# Nanobody variants against a YtkA-like domain-containing protein

The target is a YtkA-like domain-containing protein from Bacillaceae.

Target sequence: MNIKMTVLGSSLLIFLAACGGDEEQTEEAPGSTEAIDVEVTMPEEMDTGDHLLETRVTQEDEAVTDADEVVFEVWEDGNKEDSDMIEKETEDDGVYSADYTFEENGIYLVQPHVTARGMHSMPIHPIFVGDVDQEEIDAFDEDDMDHESDFMDDHDDHDHDH

Starting nanobody (VHH), numbered sequentially along the chain: EVQVVESGGGLVQPGGSLRLSCAASGFTESFSRFMQGWYRQAPGNQHERVAIIAAYDGEYYPDSVKGRFTISRDNAKNTGYLQMNSLKSEDTAVYYCAALDVREEYVDKWGQGTQVTVSS

Predicted starting complex, target first:
């Protein structure tokens, strides 16, 4: 038996292990119960054509590089039933991406469906693509600001609207 | 309204295996895929996620069951499965499944659960 090993290694390792063995397992956050944070990192305006769908996934400000599923749902405003579902193609430091082509002007919504760490999160990110009529923008902003009752066109203030 | 029924629980010795089933019904939308999860609750504890299969076959397992439990599903039959191997006494719990429509962000329904007891 090596006395040097017994004096240095055993004492320190035994004491750390006697603390419930937590120190060697605490260096990693995969067992965290904090919510994941999913942020669509695309701009809010862009031209028609080829673009990159992009979302960042973190937990406690650390990149989540091992999401179990990332699928982007993309639809033109008002037409969610005809949405496109695009599985991620690349991951880099918690940022998940896929190619997508916006062929026509309009207001689009991008919603990543992220499953990671036993959680599911799917924030919605609007994008104005190409030339969008001011009336269309105003109508969209009215829906987005329902709680403020501050509409250029006042559609949601009038009741049974919705 | 989606409904789920769990089955396949029972009494097993440590190191044994069980396969749980989750029969889902009541999908009223044009939904071709669903997300399914298995959760468990031991007496005095909160619910714990033990397996999730996402709509495009992404799988999640916590470290406590990773490598021992396997989730799967048969979308044509609206049925999910949890294969549990190398069972331990700490796996003793009531096991619940939930099914989620991917277009609706919420856990829709849990069944009554199925008891799994691992005892020597």

All structures and binding outcomes here are predictions from a computer model's assessment of the interface, not measurements.

## Trial 1: I52L and R103E

What happens when the binder takes I52L in CDR2 and R103E in CDR3?

The variant ranks worse, so the starting design remains the reference, meaning the best design so far. One edit shifts a hydrophobic branch and the other reverses a charge. Neither design is placed reliably on the target, so contacts cannot explain the loss.

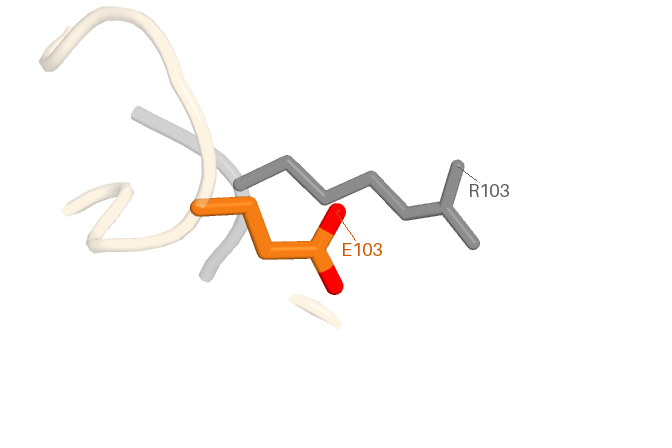
R103E, with no target residue near enough to draw and the old binder overlaid on the new pose; close-ups show old side chains in gray, new ones in orange and target residues in blue. The close-ups each come from a single predicted structure, whose polar contacts are dashed; the text follows the consensus of the predictions, so the two can differ.

## Trial 2: G58K and R103E

How does R103E fare alongside G58K in the binder's CDR2?

Predicted affinity decreases, again without a dependable pose. Lysine restricts a backbone that glycine leaves flexible. Both pairs so far remove the binder's R103, which suggests that it matters, but neither isolates it.

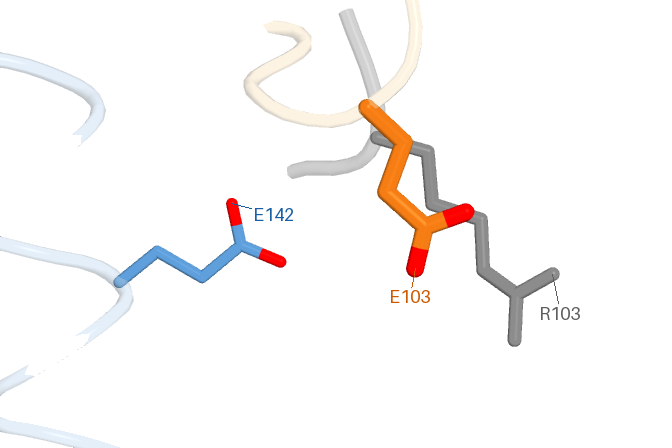
R103E with target E142, the old binder overlaid on the new pose.

## Trial 3: Y60W

What does Y60W in the binder's CDR2 do by itself?

It is predicted to impair binding. Tryptophan offers a broader aromatic surface and gives up tyrosine's hydroxyl, but both poses are too uncertain to show why that costs anything here.

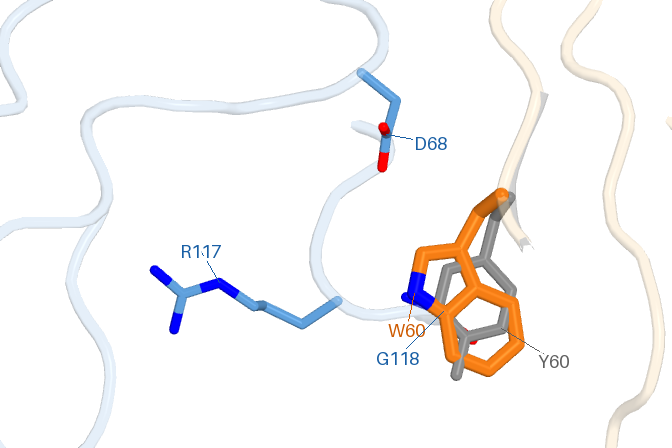
Y60W with target D68, R117 and G118, overlaid in the new pose.

## Trial 4: Y56R and D57N

How does the binder respond to the adjacent CDR2 edits Y56R and D57N?

The predicted effect is negative, and the placement stays unresolved. Both edits make the loop more positive, so complementing this acidic target's overall charge appears insufficient, at least when an aromatic ring is lost.

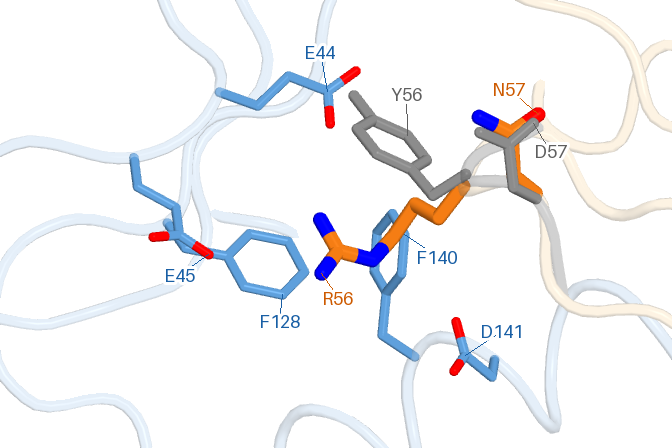
Y56R and D57N with target E44, E45, F128, F140 and D141, overlaid in the new pose.

## Trial 5: A55R, Y56W and Y60S

What follows from combining A55R, Y56W and Y60S in the binder's CDR2?

The combination is predicted to be damaging. Two neighboring side chains grow while position 60 loses its ring. With no trustworthy pose, these effects cannot be separated.

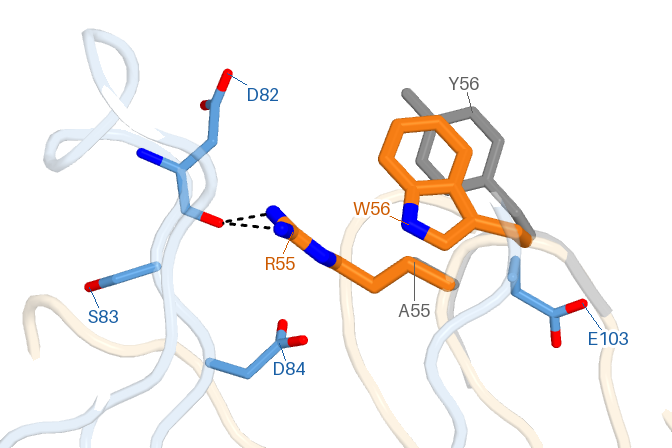
Y56W and A55R with target D82, S83, D84 and E103, overlaid in the new pose.

## Trial 6: A55N, Y56K and Y60S

What if the same binder positions receive A55N, Y56K and Y60S?

This variant ranks worse than the reference. Both tyrosines give way to nonaromatic, polar residues, which may remove useful packing surface, although there are no reliable contacts to confirm it.

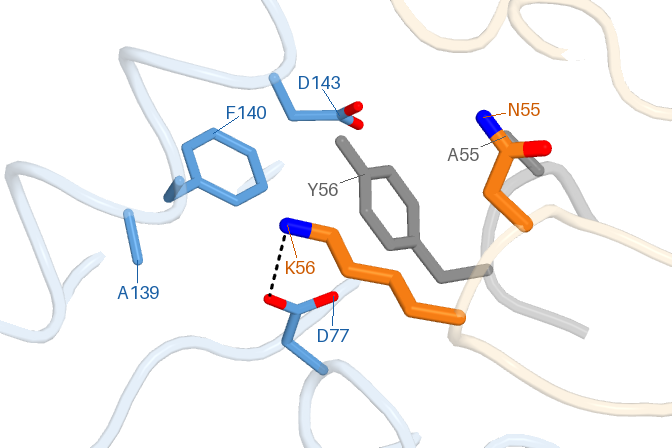
Y56K and A55N with target D77, A139, F140 and D143, overlaid in the new pose.

## Trial 7: A54K, Y60N and E105M

How do A54K and Y60N in the binder's CDR2 combine with E105M in CDR3?

Together they lower predicted affinity. A small side chain becomes long and charged, a ring becomes an amide, and an acid becomes hydrophobic. The modelled complex is too doubtful to single out a cause.

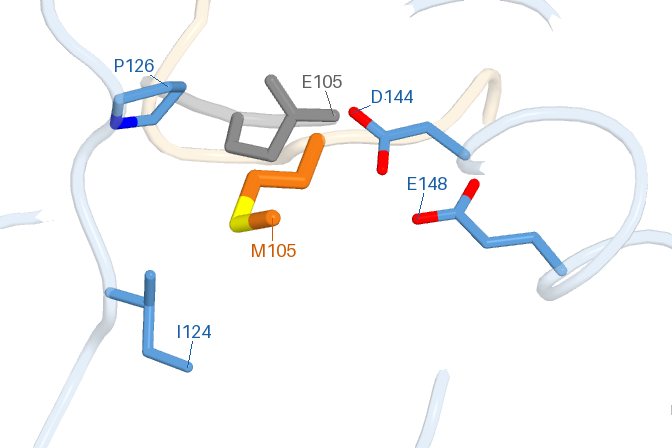
E105M with target I124, P126, D144 and E148, overlaid in the new pose.

## Trial 8: E59Y

What is the effect of E59Y in the binder's CDR2?

The edit is predicted to impair binding. Trading an acid for an aromatic ring might seem to suit an acidic target, but the binder still has no settled placement, and the result is unexplained.

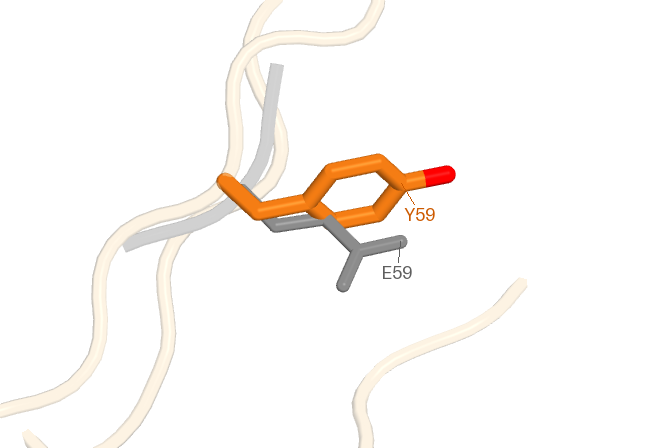
E59Y overlaid in the new pose, with no target residue near enough to draw.

## Trial 9: R103H

How does the binder fare with only R103H in CDR3?

It ranks worse, leaving the starting design as the reference. Histidine is shorter than arginine and mostly neutral, so reach or positive charge may matter here. That inference rests on chemistry, since neither pose is dependable.

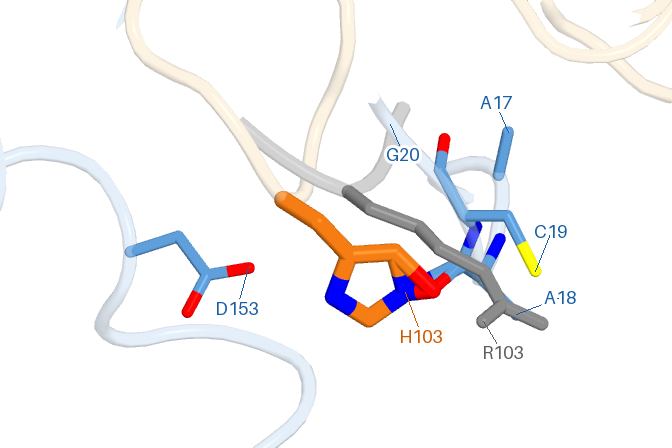
R103H with target A17, A18, C19, G20 and D153, overlaid in the new pose.

## Trial 10: M35L, Y60W and Y106W

What comes of editing all three binder loops, with M35L in CDR1, Y60W in CDR2 and Y106W in CDR3?

Predicted affinity increases, and all three edits enter the reference. The binder now has a credible pose. Its L35 rests against target H120, and its W60 lies against target D68, R117 and G118, where a broad ring suits arginine's flat group and glycine's exposed backbone. Binder W106 makes no lasting target contact.

Crediting W60 is tempting, but Y60W alone ranks worse in trial 3. The gain belongs to the combination.

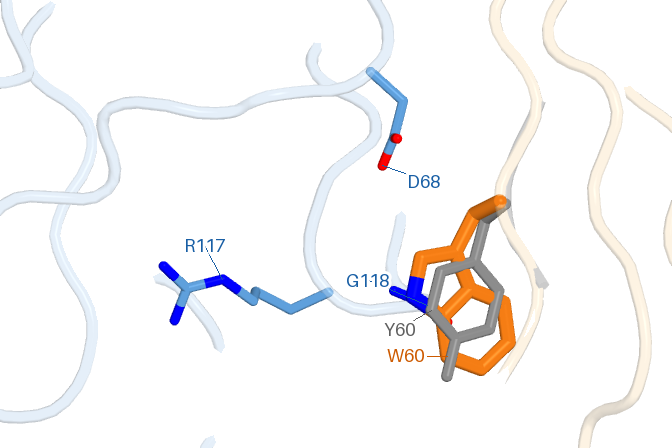
Y60W with target D68, R117 and G118, overlaid in the new pose.

## Trial 11: W106D

What happens when W106D puts a small acid in the binder's CDR3?

The edit is predicted to be advantageous and is carried forward. Neither side chain holds a steady target contact, but the pose shifts. Binder L35 gains packing against target F151, while the binder's framework R49 and CDR2 I52 both meet target M152.

The benefit therefore looks indirect. Aspartate suits solvent exposure better than a bulky ring does, and may let the binder settle against these hydrophobic target residues.

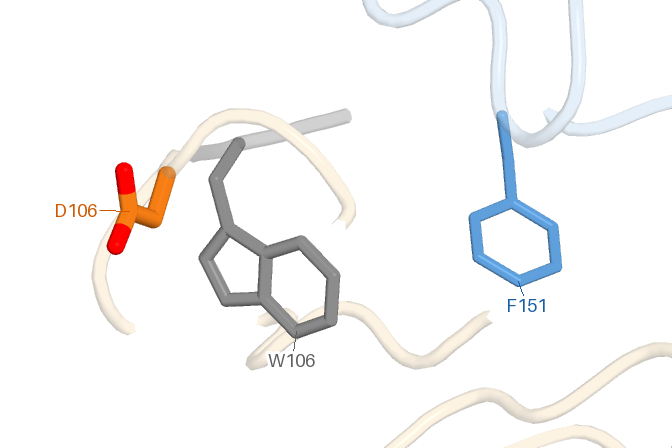
W106D with target F151.

## Trial 12: R103W

How does the new reference respond to R103W in CDR3?

Predicted affinity decreases sharply. In the reference, binder R103 only grazes target E73, K80, E81 and M85, yet with tryptophan the pose becomes unreliable. Arginine's attraction to the two glutamates may matter more than such light contact suggests, or the rigid ring may not fit.

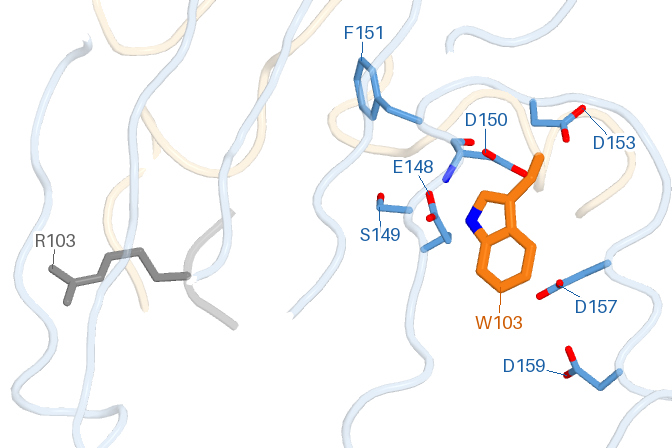
R103W overlaid on the earlier pose, with target residues including E148, D150, F151 and D153.

## Trial 13: R103N

What about a small, polar residue at that binder position, through R103N?

The variant ranks far worse and loses its defined placement, so R103 stays. Bulk alone cannot explain losses with asparagine, histidine and tryptophan. All lack arginine's flexible reach and dependable positive charge, which plausibly suit target E73 and E81.

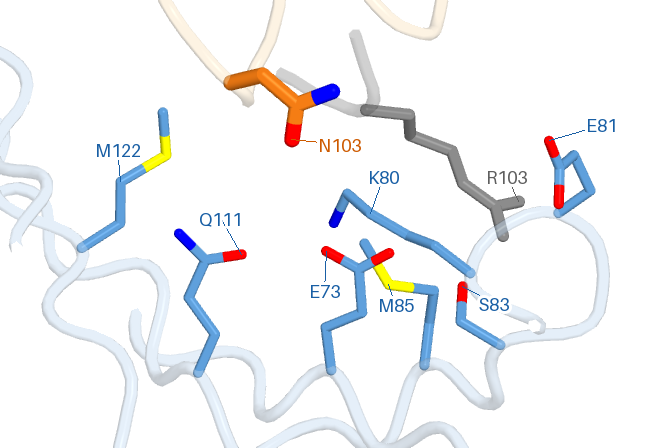
R103N overlaid on the earlier pose, with target residues including E73, K80, E81, S83 and M85.

## Trial 14: L35M and Q36I

What do L35M and Q36I do together in the binder's CDR1?

They are predicted to improve binding, and both join the reference. The restored M35 contacts target H120 and F151, as leucine does, and I36 brushes F151 lightly, as glutamine does. The new contact lies elsewhere, between binder I52 and target F151.

Flexible methionine and hydrophobic, strand-favoring isoleucine may adjust the fit around that ring, but neither edit is tested alone.

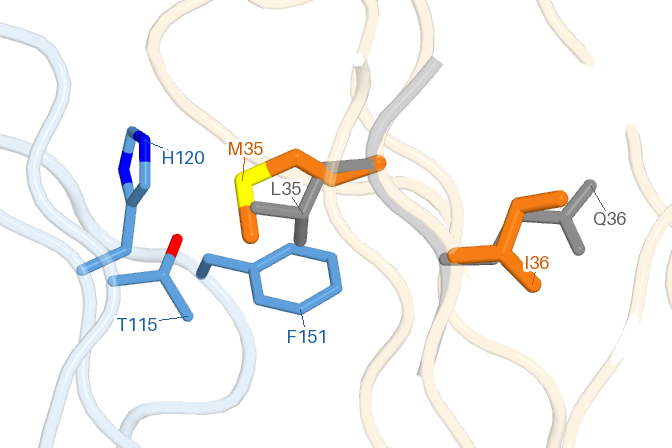
L35M and Q36I with target T115, H120 and F151.

## Trial 15: Y56R

How does Y56R in the binder's CDR2 fare alone?

Its predicted effect is strongly negative. Binder Y56 lies across target strand residues E69, V71, M85 and E87, and its backbone hydrogen-bonds to E69. With arginine, no convincing pose remains. Despite the glutamates, this patch seems to favor tyrosine's ring, probably because it covers the valine and methionine.

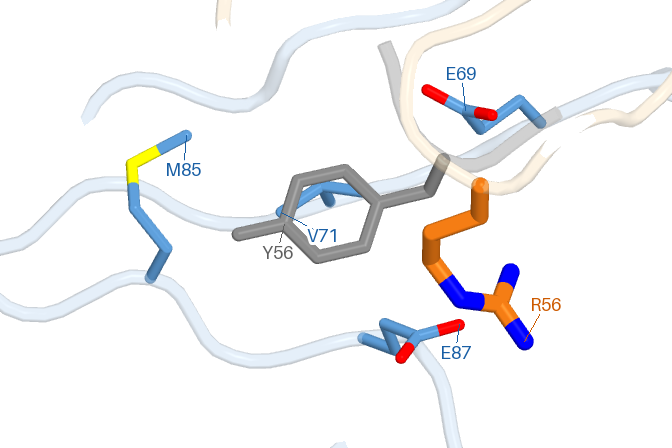
Y56R overlaid on the earlier pose, with target E69, V71, M85 and E87.

## Trial 16: G37Q, E104D and D108P

What results from G37Q in the binder's CDR1 with E104D and D108P in CDR3?

The set ranks far worse. In the reference, binder G37 skims target F151 and M152, while binder D108 presses against F151 and hydrogen-bonds to target H155 and the M152 backbone. The variant adopts a different pose, with its P108 against target F15 and its Q37 just reaching that residue.

Proline cannot reproduce aspartate's side-chain hydrogen bonds, and glutamine may crowd the space glycine leaves. Binder E104 sits near the like-charged target E81, whereas D104 has no stable partner, but any relief is outweighed.

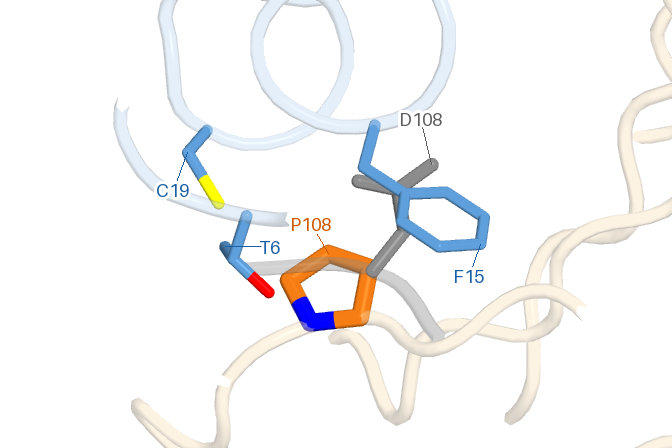
D108P with target T6, F15 and C19, overlaid in the new pose.

## Trial 17: I52N and D108T

How does the binder handle I52N in CDR2 with D108T in CDR3?

The pair is predicted to be severely damaging, and the pose becomes uncertain. Binder I52 nestles against target G118, F151 and M152, a largely nonpolar setting ill suited to asparagine. Threonine may also disrupt binder D108's hydrogen bonds to target M152 and H155. Either edit could be responsible.

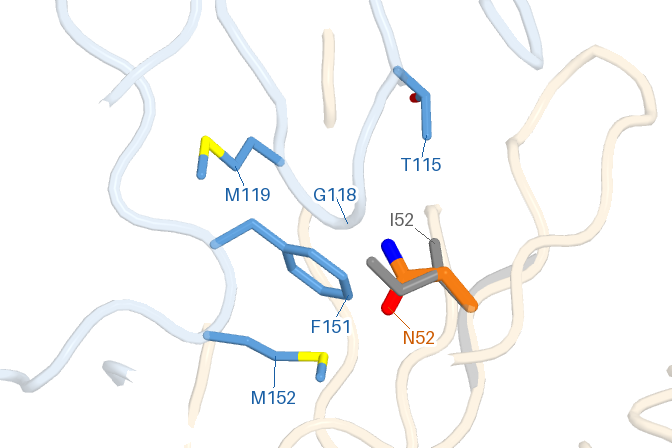
I52N overlaid on the earlier pose, with target T115, G118, M119, F151 and M152.

## Trial 18: W60T and D106R

What is the outcome of W60T in the binder's CDR2 with D106R in CDR3?

Predicted affinity decreases steeply, and the reference stands. The variant cannot be placed with confidence. Threonine is probably too small to replace binder W60 against target D68, R117 and G118. Binder D106 lies at the fringe of target E148, S149 and D150, where arginine's charge looks suitable, though its bulk might disturb the fit. The two effects are not separated.

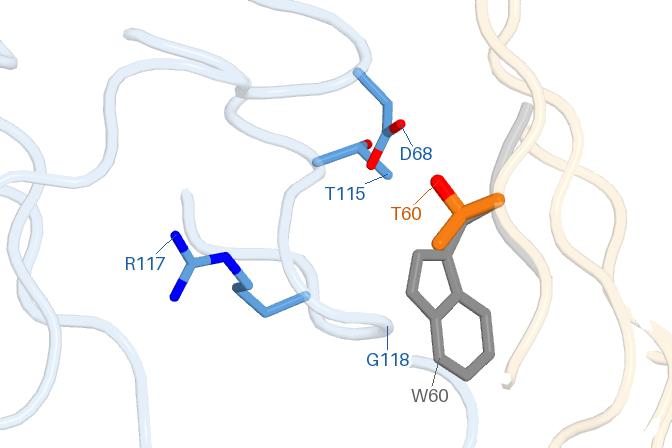
W60T overlaid on the earlier pose, with target D68, T115, R117 and G118.

## What this target wants from a binder

The best design is that of trial 14, which differs from the start by Q36I, Y60W and Y106D. It ranks far better than the start, and its interface is predicted with confidence.

Final sequence: EVQVVESGGGLVQPGGSLRLSCAASGFTESFSRFMIGWYRQAPGNQHERVAIIAAYDGEWYPDSVKGRFTISRDNAKNTGYLQMNSLKSEDTAVYYCAALDVREEDVDKWGQGTQVTVSS

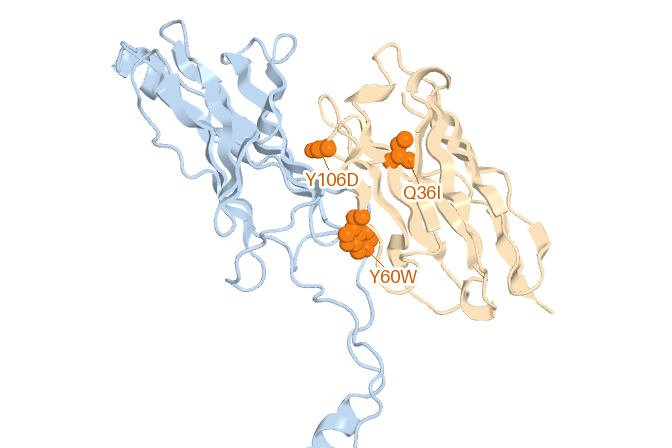
The final complex, with the target pale blue, the binder pale orange and the Q36I, Y60W and Y106D side chains as orange spheres.

The predictions favor a hydrophobic cradle for the target loop bearing F151 and M152, built from binder M35, I52, A98 and L100. Polar contacts surround it. Binder D108 hydrogen-bonds to target M152 and H155, while framework R49 bonds to the backbones of target G118 and M152 and forms a salt bridge with D153. Framework W110 rests against target H155.

In CDR2, they favor aromatic side chains: Y56 over target V71 and M85 and, in this combination, W60 beside target R117 and G118. The backbone of binder residues 55 to 58 hydrogen-bonds to target E69, with the binder's small A54 fitting against E69 and T115.

In CDR3, they favor arginine at 103, which in the final model contacts target M85, hydrogen-bonds to S83 and bonds through its backbone to K80. At the peripheral binder position 106, aspartate ranks above tryptophan.

The predictions argue against replacing binder R103, and against trading Y56 for positive charge merely because the target is acidic. With less certainty, since those edits come in groups, they also disfavor small polar residues at binder positions 52 and 60, added bulk at 37 and the loss of D108.